# Side-chain preferences of a minibinder for an Actinoplanes DMP19-domain protein

A tryptophan, the only one in the target sequence, marks the site studied here on the DNA mimic protein DMP19 C-terminal domain-containing protein from Actinoplanes. Around it, helices and loops present a mixture of nonpolar surface, hydrogen-bonding groups and acidic side chains.

Target sequence: MNVIDAVWKRACGHQGGGVGDRHLSALLLVHGAMLNGGAGTAVVGFDPAELRAAVEACEYFGLNGLASLFREIPAAAASADDEERLNAAFQDMDPDGLMVPAAFEDRYAATPEDFDPVAKRRFGRGER

Starting minibinder, 64 residues: MELNEKQQKIFDEIMEEVKKRGIKKPKDVFKVIREVMKKHNYQKDANFFQVAFRAGRRYIKEQR

The two are predicted to dock like this:
Amino acid sequence: MNVIDAVWKRACGHQGGGVGDRHLSALLLVHGAMLNGGAGTAVVGFDPAELRAAVEACEYFGLNGLASLFREIPAAAASADDEERLNAAFQDMDPDGLMVPAAFEDRYAATPEDFDPVAKRRFGRGER
Amino acid sequence: MELNEKQQKIFDEIMEEVKKRGIKKPKDVFKVIREVMKKHNYQKDANFFQVAFRAGRRYIKEQR
Repeated sequence: MNVIDAVWKRACGHQGGGVGDRHLSALLLVHGAMLNGGAGTAVVGFDPAELRAAVEACEYFGLNGLASLFREIPAAAASADDEERLNAAFQDMDPDGLMVPAAFEDRYAATPEDFDPVAKRRFGRGER
Repeated sequence: MELNEKQQKIFDEIMEEVKKRGIKKPKDVFKVIREVMKKHNYQKDANFFQVAFRAGRRYIKEQR
């Protein structure tokens, strides 16, 4: 299992104490709900603090367009037109669901110290 | 994220379906995940969704 997969999987379990880990966990939660069910799913699935954490996580990962879209998720609670508009905007912005994975990989490569270490036990001679 | 027994069964079914359908595109991977999770009445677990999505994307990348 490579390091990127390990960090991702850990974030899905909300494990990892680094600032990068915490942002990744917050982002994956709301992004996953958008992929799975759209703005209507996200607006009923998370409280305002969770949505705000996802917005901040988008900014951390340099995803300012997605941050703006996530700020509007609460509008889907009161308006089917807004829900449909947000779903269309999300589909246009992230049609393959790859925007977050790519931004994570870039951020991890740039500031790996923001993430908790990943245990790797093979040093050529293989002790630990 | 460690998968419990139920999650492991759903995960294995997702991966088997991705393979059986010859899925090549990431958007088709998450469609399969939605279908299987709905079948098992498990659609609210966004964290599991993301675990499965990563695995499915890795699988299709390695097939090419």

The binder's third helix lies across that tryptophan, W8, and the target's helical stretch from L28 to N36. Its second helix meets target L35 and the loop around D96. All structures and binding outcomes below are computed predictions, with no affinity measurements behind them. Each step makes one mutation in the baseline, the best design up to that point.

## 1. N47S

Binder N47, in the third helix, rests against target C12 and hydrogen-bonds to H14. Here N47S is examined, and predicted binding is diminished by it. The variant cannot be placed with confidence, so its contacts are uncertain, but serine may be too short to reach H14.

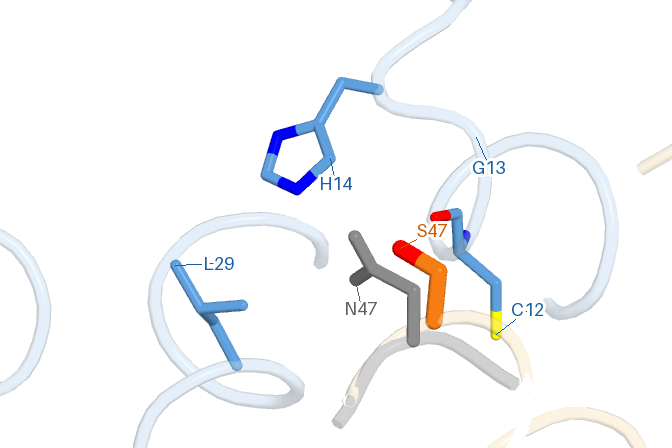
N47S overlaid on the baseline pose, with the old side chain in gray, the new one in orange and target C12, G13, H14 and L29 in blue. These views use one predicted model apiece and draw its polar contacts as dashes; the text counts only contacts that most of the models share.

## 2. Q43D

Binder Q43, in the loop before the third helix, hydrogen-bonds through its backbone to target N36. Under Q43D, modelled binding is worse. No reliable pose emerges, and since aspartate offers the same backbone groups, the original contact does not explain the loss.

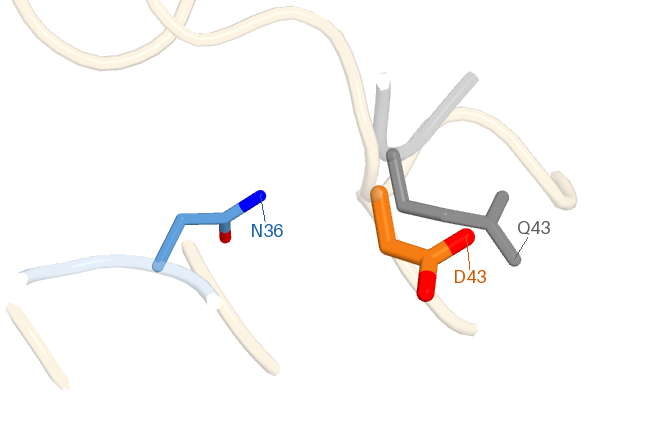
Binder mutation Q43D beside target N36.

## 3. A46F

Binder A46, in the third helix, touches target L29 and G32. A46F is evaluated for its effect on binding, and the prediction is strongly favorable. The ring keeps both contacts and adds A33, N36, T41 and the target's own F46, probably covering a largely nonpolar patch that a methyl group leaves open. A46F enters the baseline.

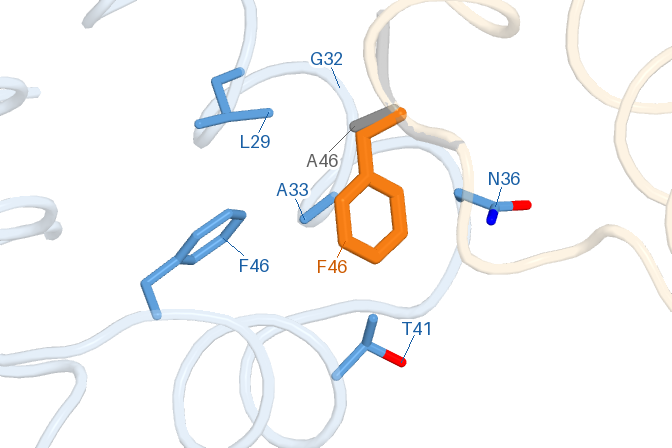
Binder mutation A46F among target L29, G32, A33, N36, T41 and F46.

## 4. K27N

Binder K27, in the second helix, only grazes target P95 and D96. Given K27N, the variant is expected to fall far short of the baseline in binding. Its placement is uncertain. Losing a positive charge near D96 may matter, although such light contact hardly accounts for so large a drop.

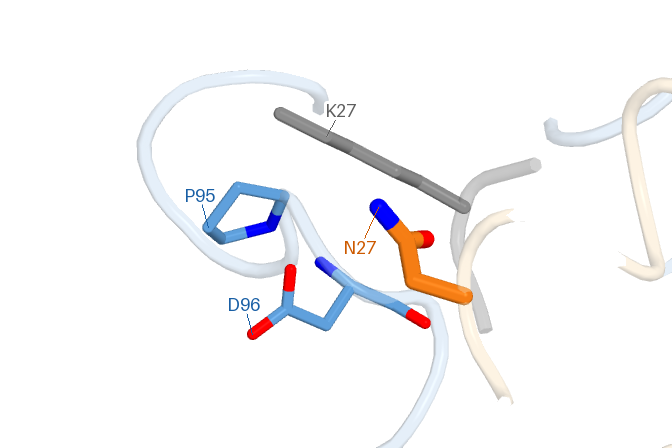
Binder mutation K27N near target P95 and D96.

## 5. F30N

Binder F30, also in the second helix, lies against target L35 and D96. With F30N, the variant underperforms the baseline in predicted binding. Asparagine scarcely reaches either residue. The lost nonpolar cover over L35 apparently outweighs a new contact between binder R57 and target L98.

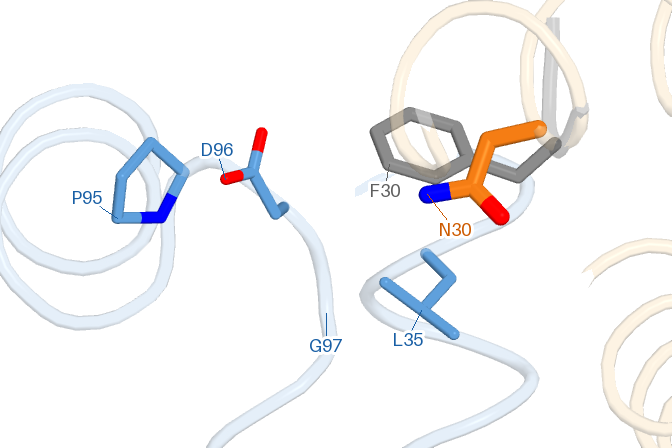
Binder mutation F30N with target L35, P95, D96 and G97.

## 6. R34N

In the current baseline, binder R34 extends from the second helix to lean on target N36. When R34N is examined, computed binding is diminished. The asparagine hydrogen-bonds to N36, but binder Q50 loses its bond to target H31, so the cost may arise away from the mutated position.

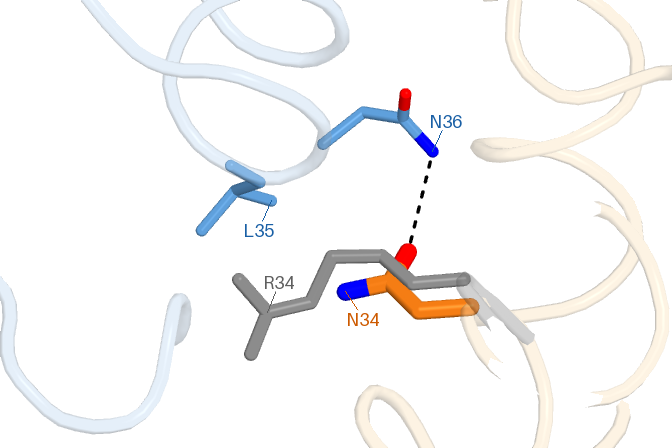
Binder mutation R34N beside target L35 and N36.

## 7. V51S

Binder V51, in the third helix, sits against target C12. Under V51S, predicted binding is far worse. There is no dependable pose to inspect, but a small polar serine is plausibly a poor substitute for valine's methyl groups against a fairly nonpolar cysteine.

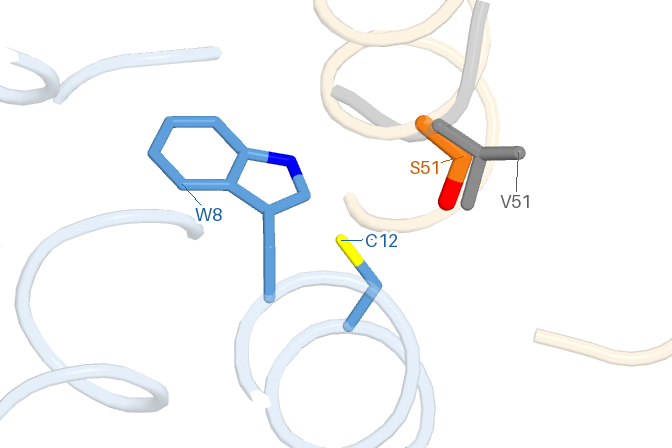
Binder mutation V51S overlaid on the baseline pose, with target W8 and C12.

## 8. R34G

R34G removes the binder side chain that leans on target N36. Its effect on binding is evaluated, and the computed call is about neutral. Glycine makes only faint contact with N36, which suggests that the arginine contributes little and that the R34N penalty is particular to asparagine. The baseline keeps R34.

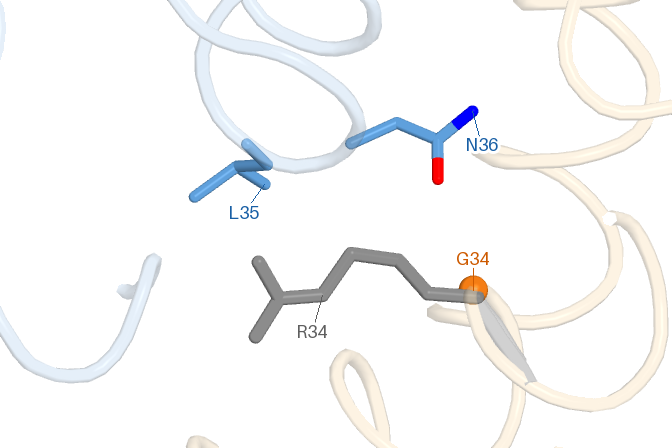
Binder mutation R34G beside target L35 and N36.

## 9. F30L

The ring of binder F30 spans target L35 and D96. Given F30L, the variant is expected to surpass the baseline in binding. Leucine keeps the L35 contact and gives up the one with D96, perhaps fitting the nonpolar partner without crowding the acidic loop. F30L joins A46F in the baseline.

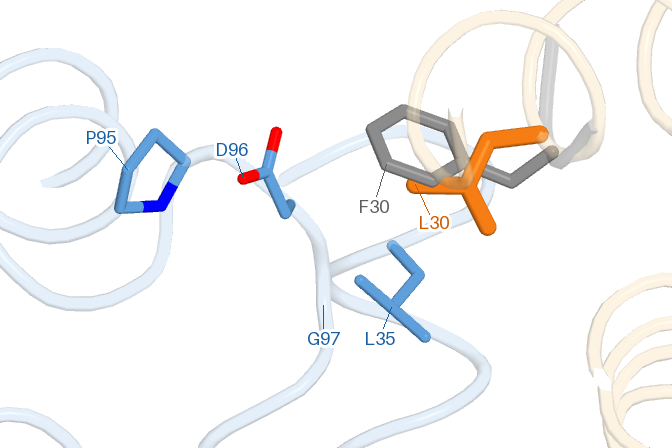
Binder mutation F30L with target L35, P95, D96 and G97.

## 10. Q50M

Binder Q50, in the third helix, nestles among target W8, L28 and G32. It hydrogen-bonds to H31 and the L28 backbone, while its own backbone bonds to W8. With Q50M, the variant greatly underperforms the baseline in modelled binding.

Methionine retains the packing and the W8 bond and also reaches L35, but both side-chain hydrogen bonds disappear. Binder F53 and R57 also lose contact with target L35 and P101, respectively. Extra nonpolar contact seems unable to replace glutamine's paired donor and acceptor.

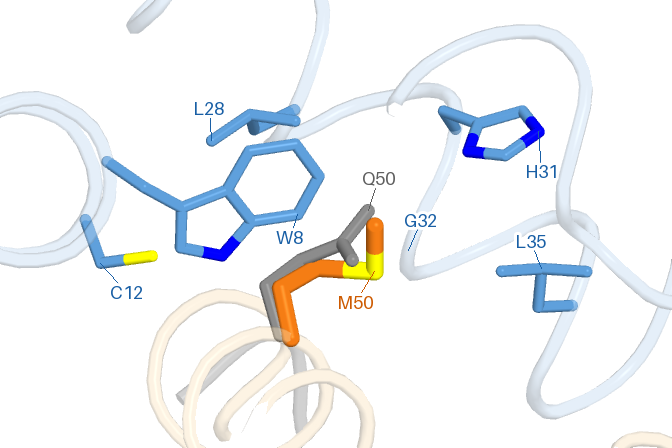
Binder mutation Q50M among target W8, C12, L28, H31, G32 and L35.

## 11. N47I

Binder N47 combines contact with target C12 and a hydrogen bond to H14. Here N47I is examined, and predicted binding is sharply diminished by it. Isoleucine touches C12, L28 and L29 but cannot bond to H14. Binder M1 loses its backbone bond to target K9 and its contact with G13, and binder P26 parts from target D96. Together with N47S, this suggests that both the reach and the polarity of asparagine help seat the binder.

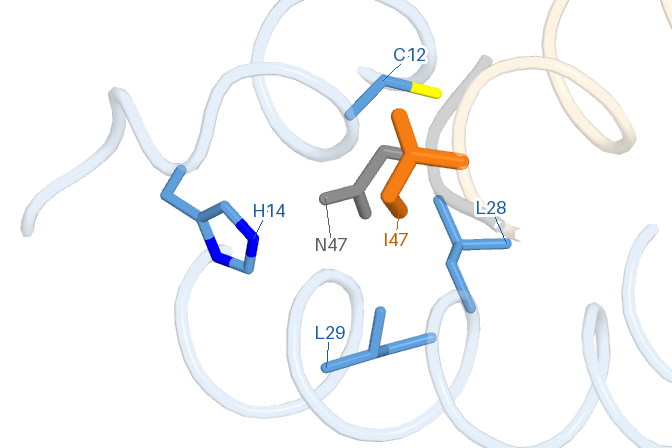
Binder mutation N47I among target C12, H14, L28 and L29.

## 12. L30V

Binder L30 rests on target L35. Under L30V, computed binding is worse. Valine only brushes L35, and a hydrogen bond that binder R34 makes to the L35 backbone in this baseline is lost. Nonpolar character is probably insufficient here without leucine's length.

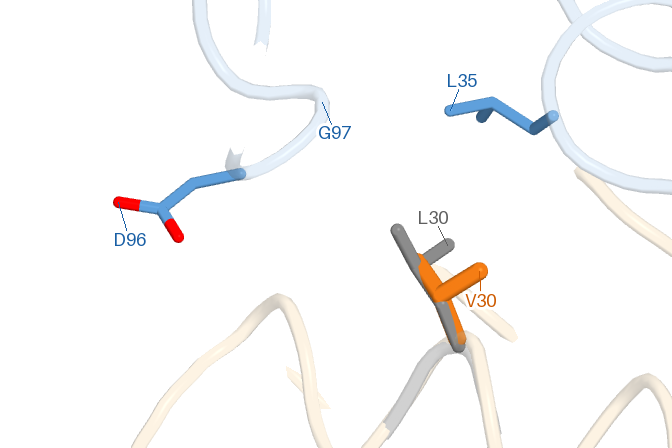
Binder mutation L30V with target L35, D96 and G97.

## 13. R57L

Binder R57, late in the third helix, contacts target P101. R57L is evaluated, and the predicted effect on binding is highly favorable. Leucine meets both L98 and P101, while binder K27 gains contact with target D96 and binder R58 with target N2. A leucine and proline surface likely suits a compact hydrocarbon better than a flexible, charged chain. R57L is carried forward with A46F and F30L.

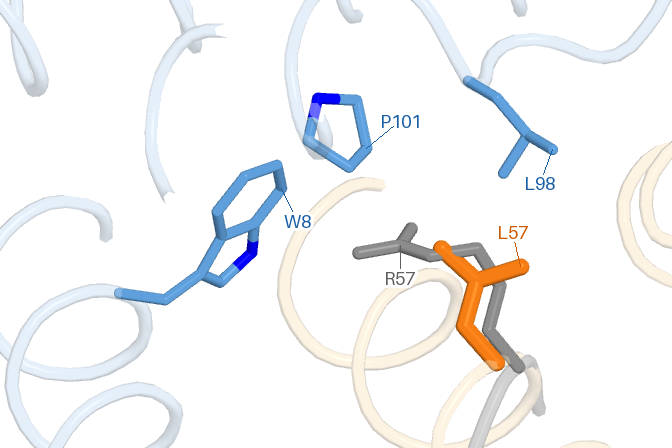
Binder mutation R57L near target W8, L98 and P101.

## 14. R54I

Binder R54, in the third helix, forms salt bridges with target D5 and E105 and lies along W8. Given R54I, the variant is expected to roughly equal the baseline in binding. Isoleucine loses both bridges and contacts W8 and K9. The bridges may add little net benefit, or the new packing may offset their loss. R54 stays.

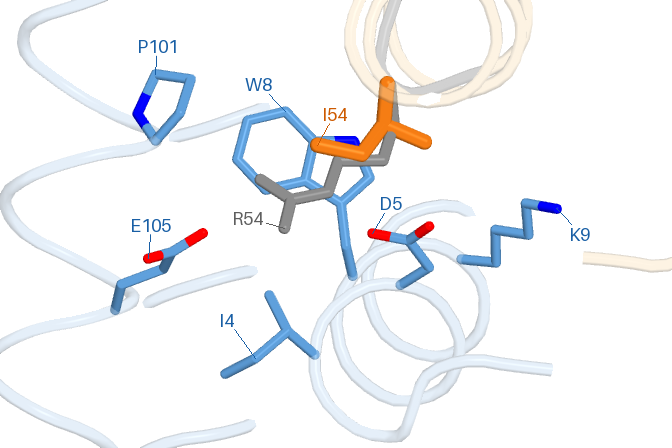
Binder mutation R54I among target I4, D5, W8, K9, P101 and E105.

## 15. Q50W

Binder Q50 fits against target W8, L28 and G32, with hydrogen bonds to W8, H31 and the L28 backbone. With Q50W, the variant underperforms the baseline by a wide margin in predicted binding.

Tryptophan keeps the W8 and L28 bonds and adds packing against H31, L35 and P101, yet the hydrogen bond to H31 is gone. Binder P26, L30 and Q43 lose their respective links to target D96, L35 and N36, as though the bulky ring displaces the binder. Both replacements of Q50 lack the H31 bond, which points to its importance.

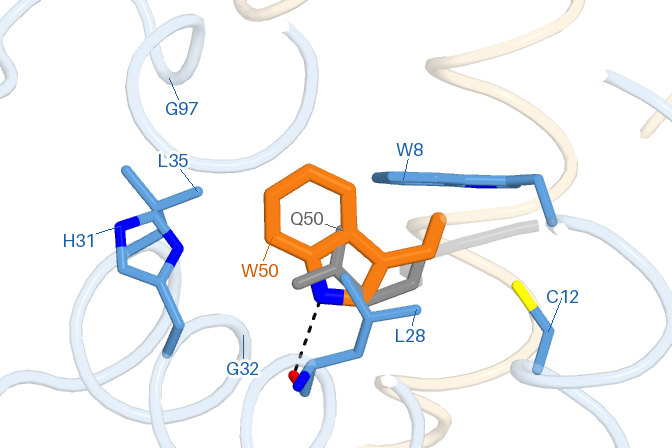
Binder mutation Q50W among target W8, C12, L28, H31, G32, L35 and G97.

## 16. F46Y

Binder F46 now covers target L29, G32, A33, T41 and F46. When F46Y is examined, modelled binding is essentially unaffected. Tyrosine touches the same residues, implying that the ring does the work and the hydroxyl is merely tolerated. The baseline retains phenylalanine.

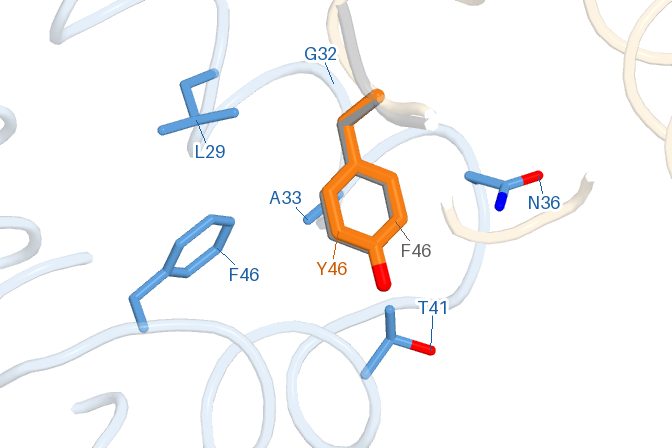
Binder mutation F46Y among target L29, G32, A33, N36, T41 and F46.

## 17. F49W

Binder F49, in the third helix, presses against target L35 and N36. Under F49W, predicted binding is worse. The larger ring has the same partners, so the contacts leave the decline unexplained.

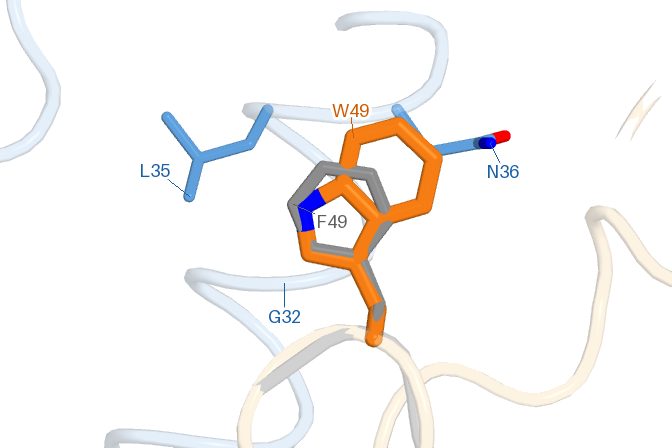
Binder mutation F49W with target G32, L35 and N36.

## 18. L30K

Binder L30 makes a nonpolar contact with target L35. L30K is evaluated for its effect on binding, and the computed call is unfavorable. Lysine leaves L35 to touch D96 and hydrogen-bond to the P95 backbone, while binder K27 loses its hold on target D96. As with asparagine and valine, poorer cover of L35 is the likely cost.

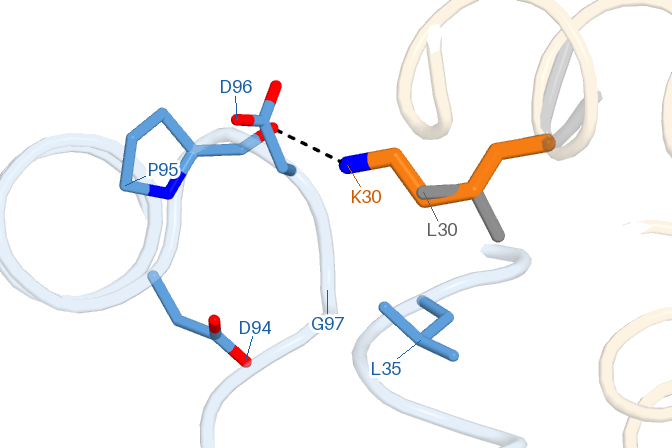
Binder mutation L30K with target L35, D94, P95, D96 and G97.

## 19. F49N

The ring of binder F49 covers target L35 and N36. Given F49N, the variant is expected to fall short of the baseline in binding. Asparagine just skims G32, L35 and N36, and the backbone bond from binder Q43 to target N36 is lost. A small polar group probably leaves this space underfilled.

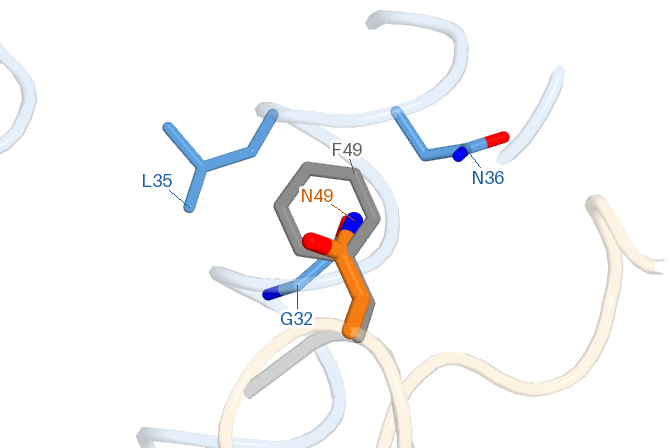
Binder mutation F49N with target G32, L35 and N36.

## The final design and what the predictions favor

The best design of the series carries F30L+A46F+R57L. It ranks far above the starting design in predicted binding, and its interface is modelled with confidence.

Final sequence: MELNEKQQKIFDEIMEEVKKRGIKKPKDVLKVIREVMKKHNYQKDFNFFQVAFRAGLRYIKEQR

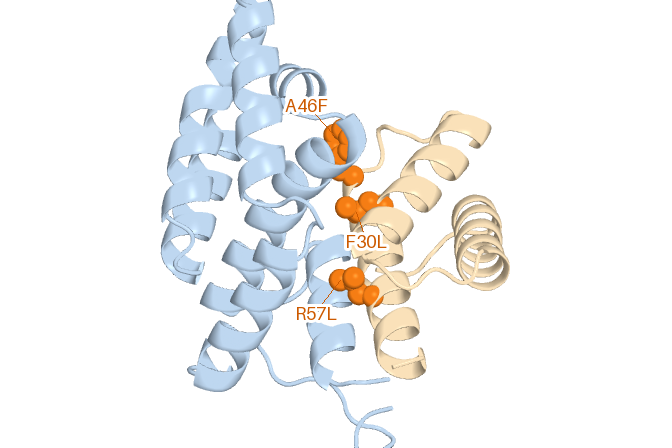
The final complex, with the target in pale blue, the binder in pale orange and the side chains that differ from the start as orange spheres.

The predictions favor a binder whose third helix combines specific hydrogen bonds with well-fitted nonpolar packing. The largest gains come from an aromatic ring at binder position 46, where phenylalanine or tyrosine covers the patch around target L29, A33 and F46, and from leucine at 57, against target L98 and P101. On the second helix, leucine is the best residue tried at 30 for meeting target L35.

The polar anchors appear to be binder N47, bonded to target H14, and binder Q50, bonded to target H31 and the L28 backbone. The predictions also favor keeping binder K27, Q43, F49 and V51, though the reasons are less certain. Binder R34 and R54 seem less essential, accepting glycine and isoleucine respectively, although asparagine at 34 is disfavored.

The changes to avoid are shorter or polar side chains at binder position 30, a larger ring or a small amide at 49, and serine at 47 or 51. The predictions weigh heavily against trading the amides at 47 and 50 for hydrophobic side chains, even ones that touch more of the target.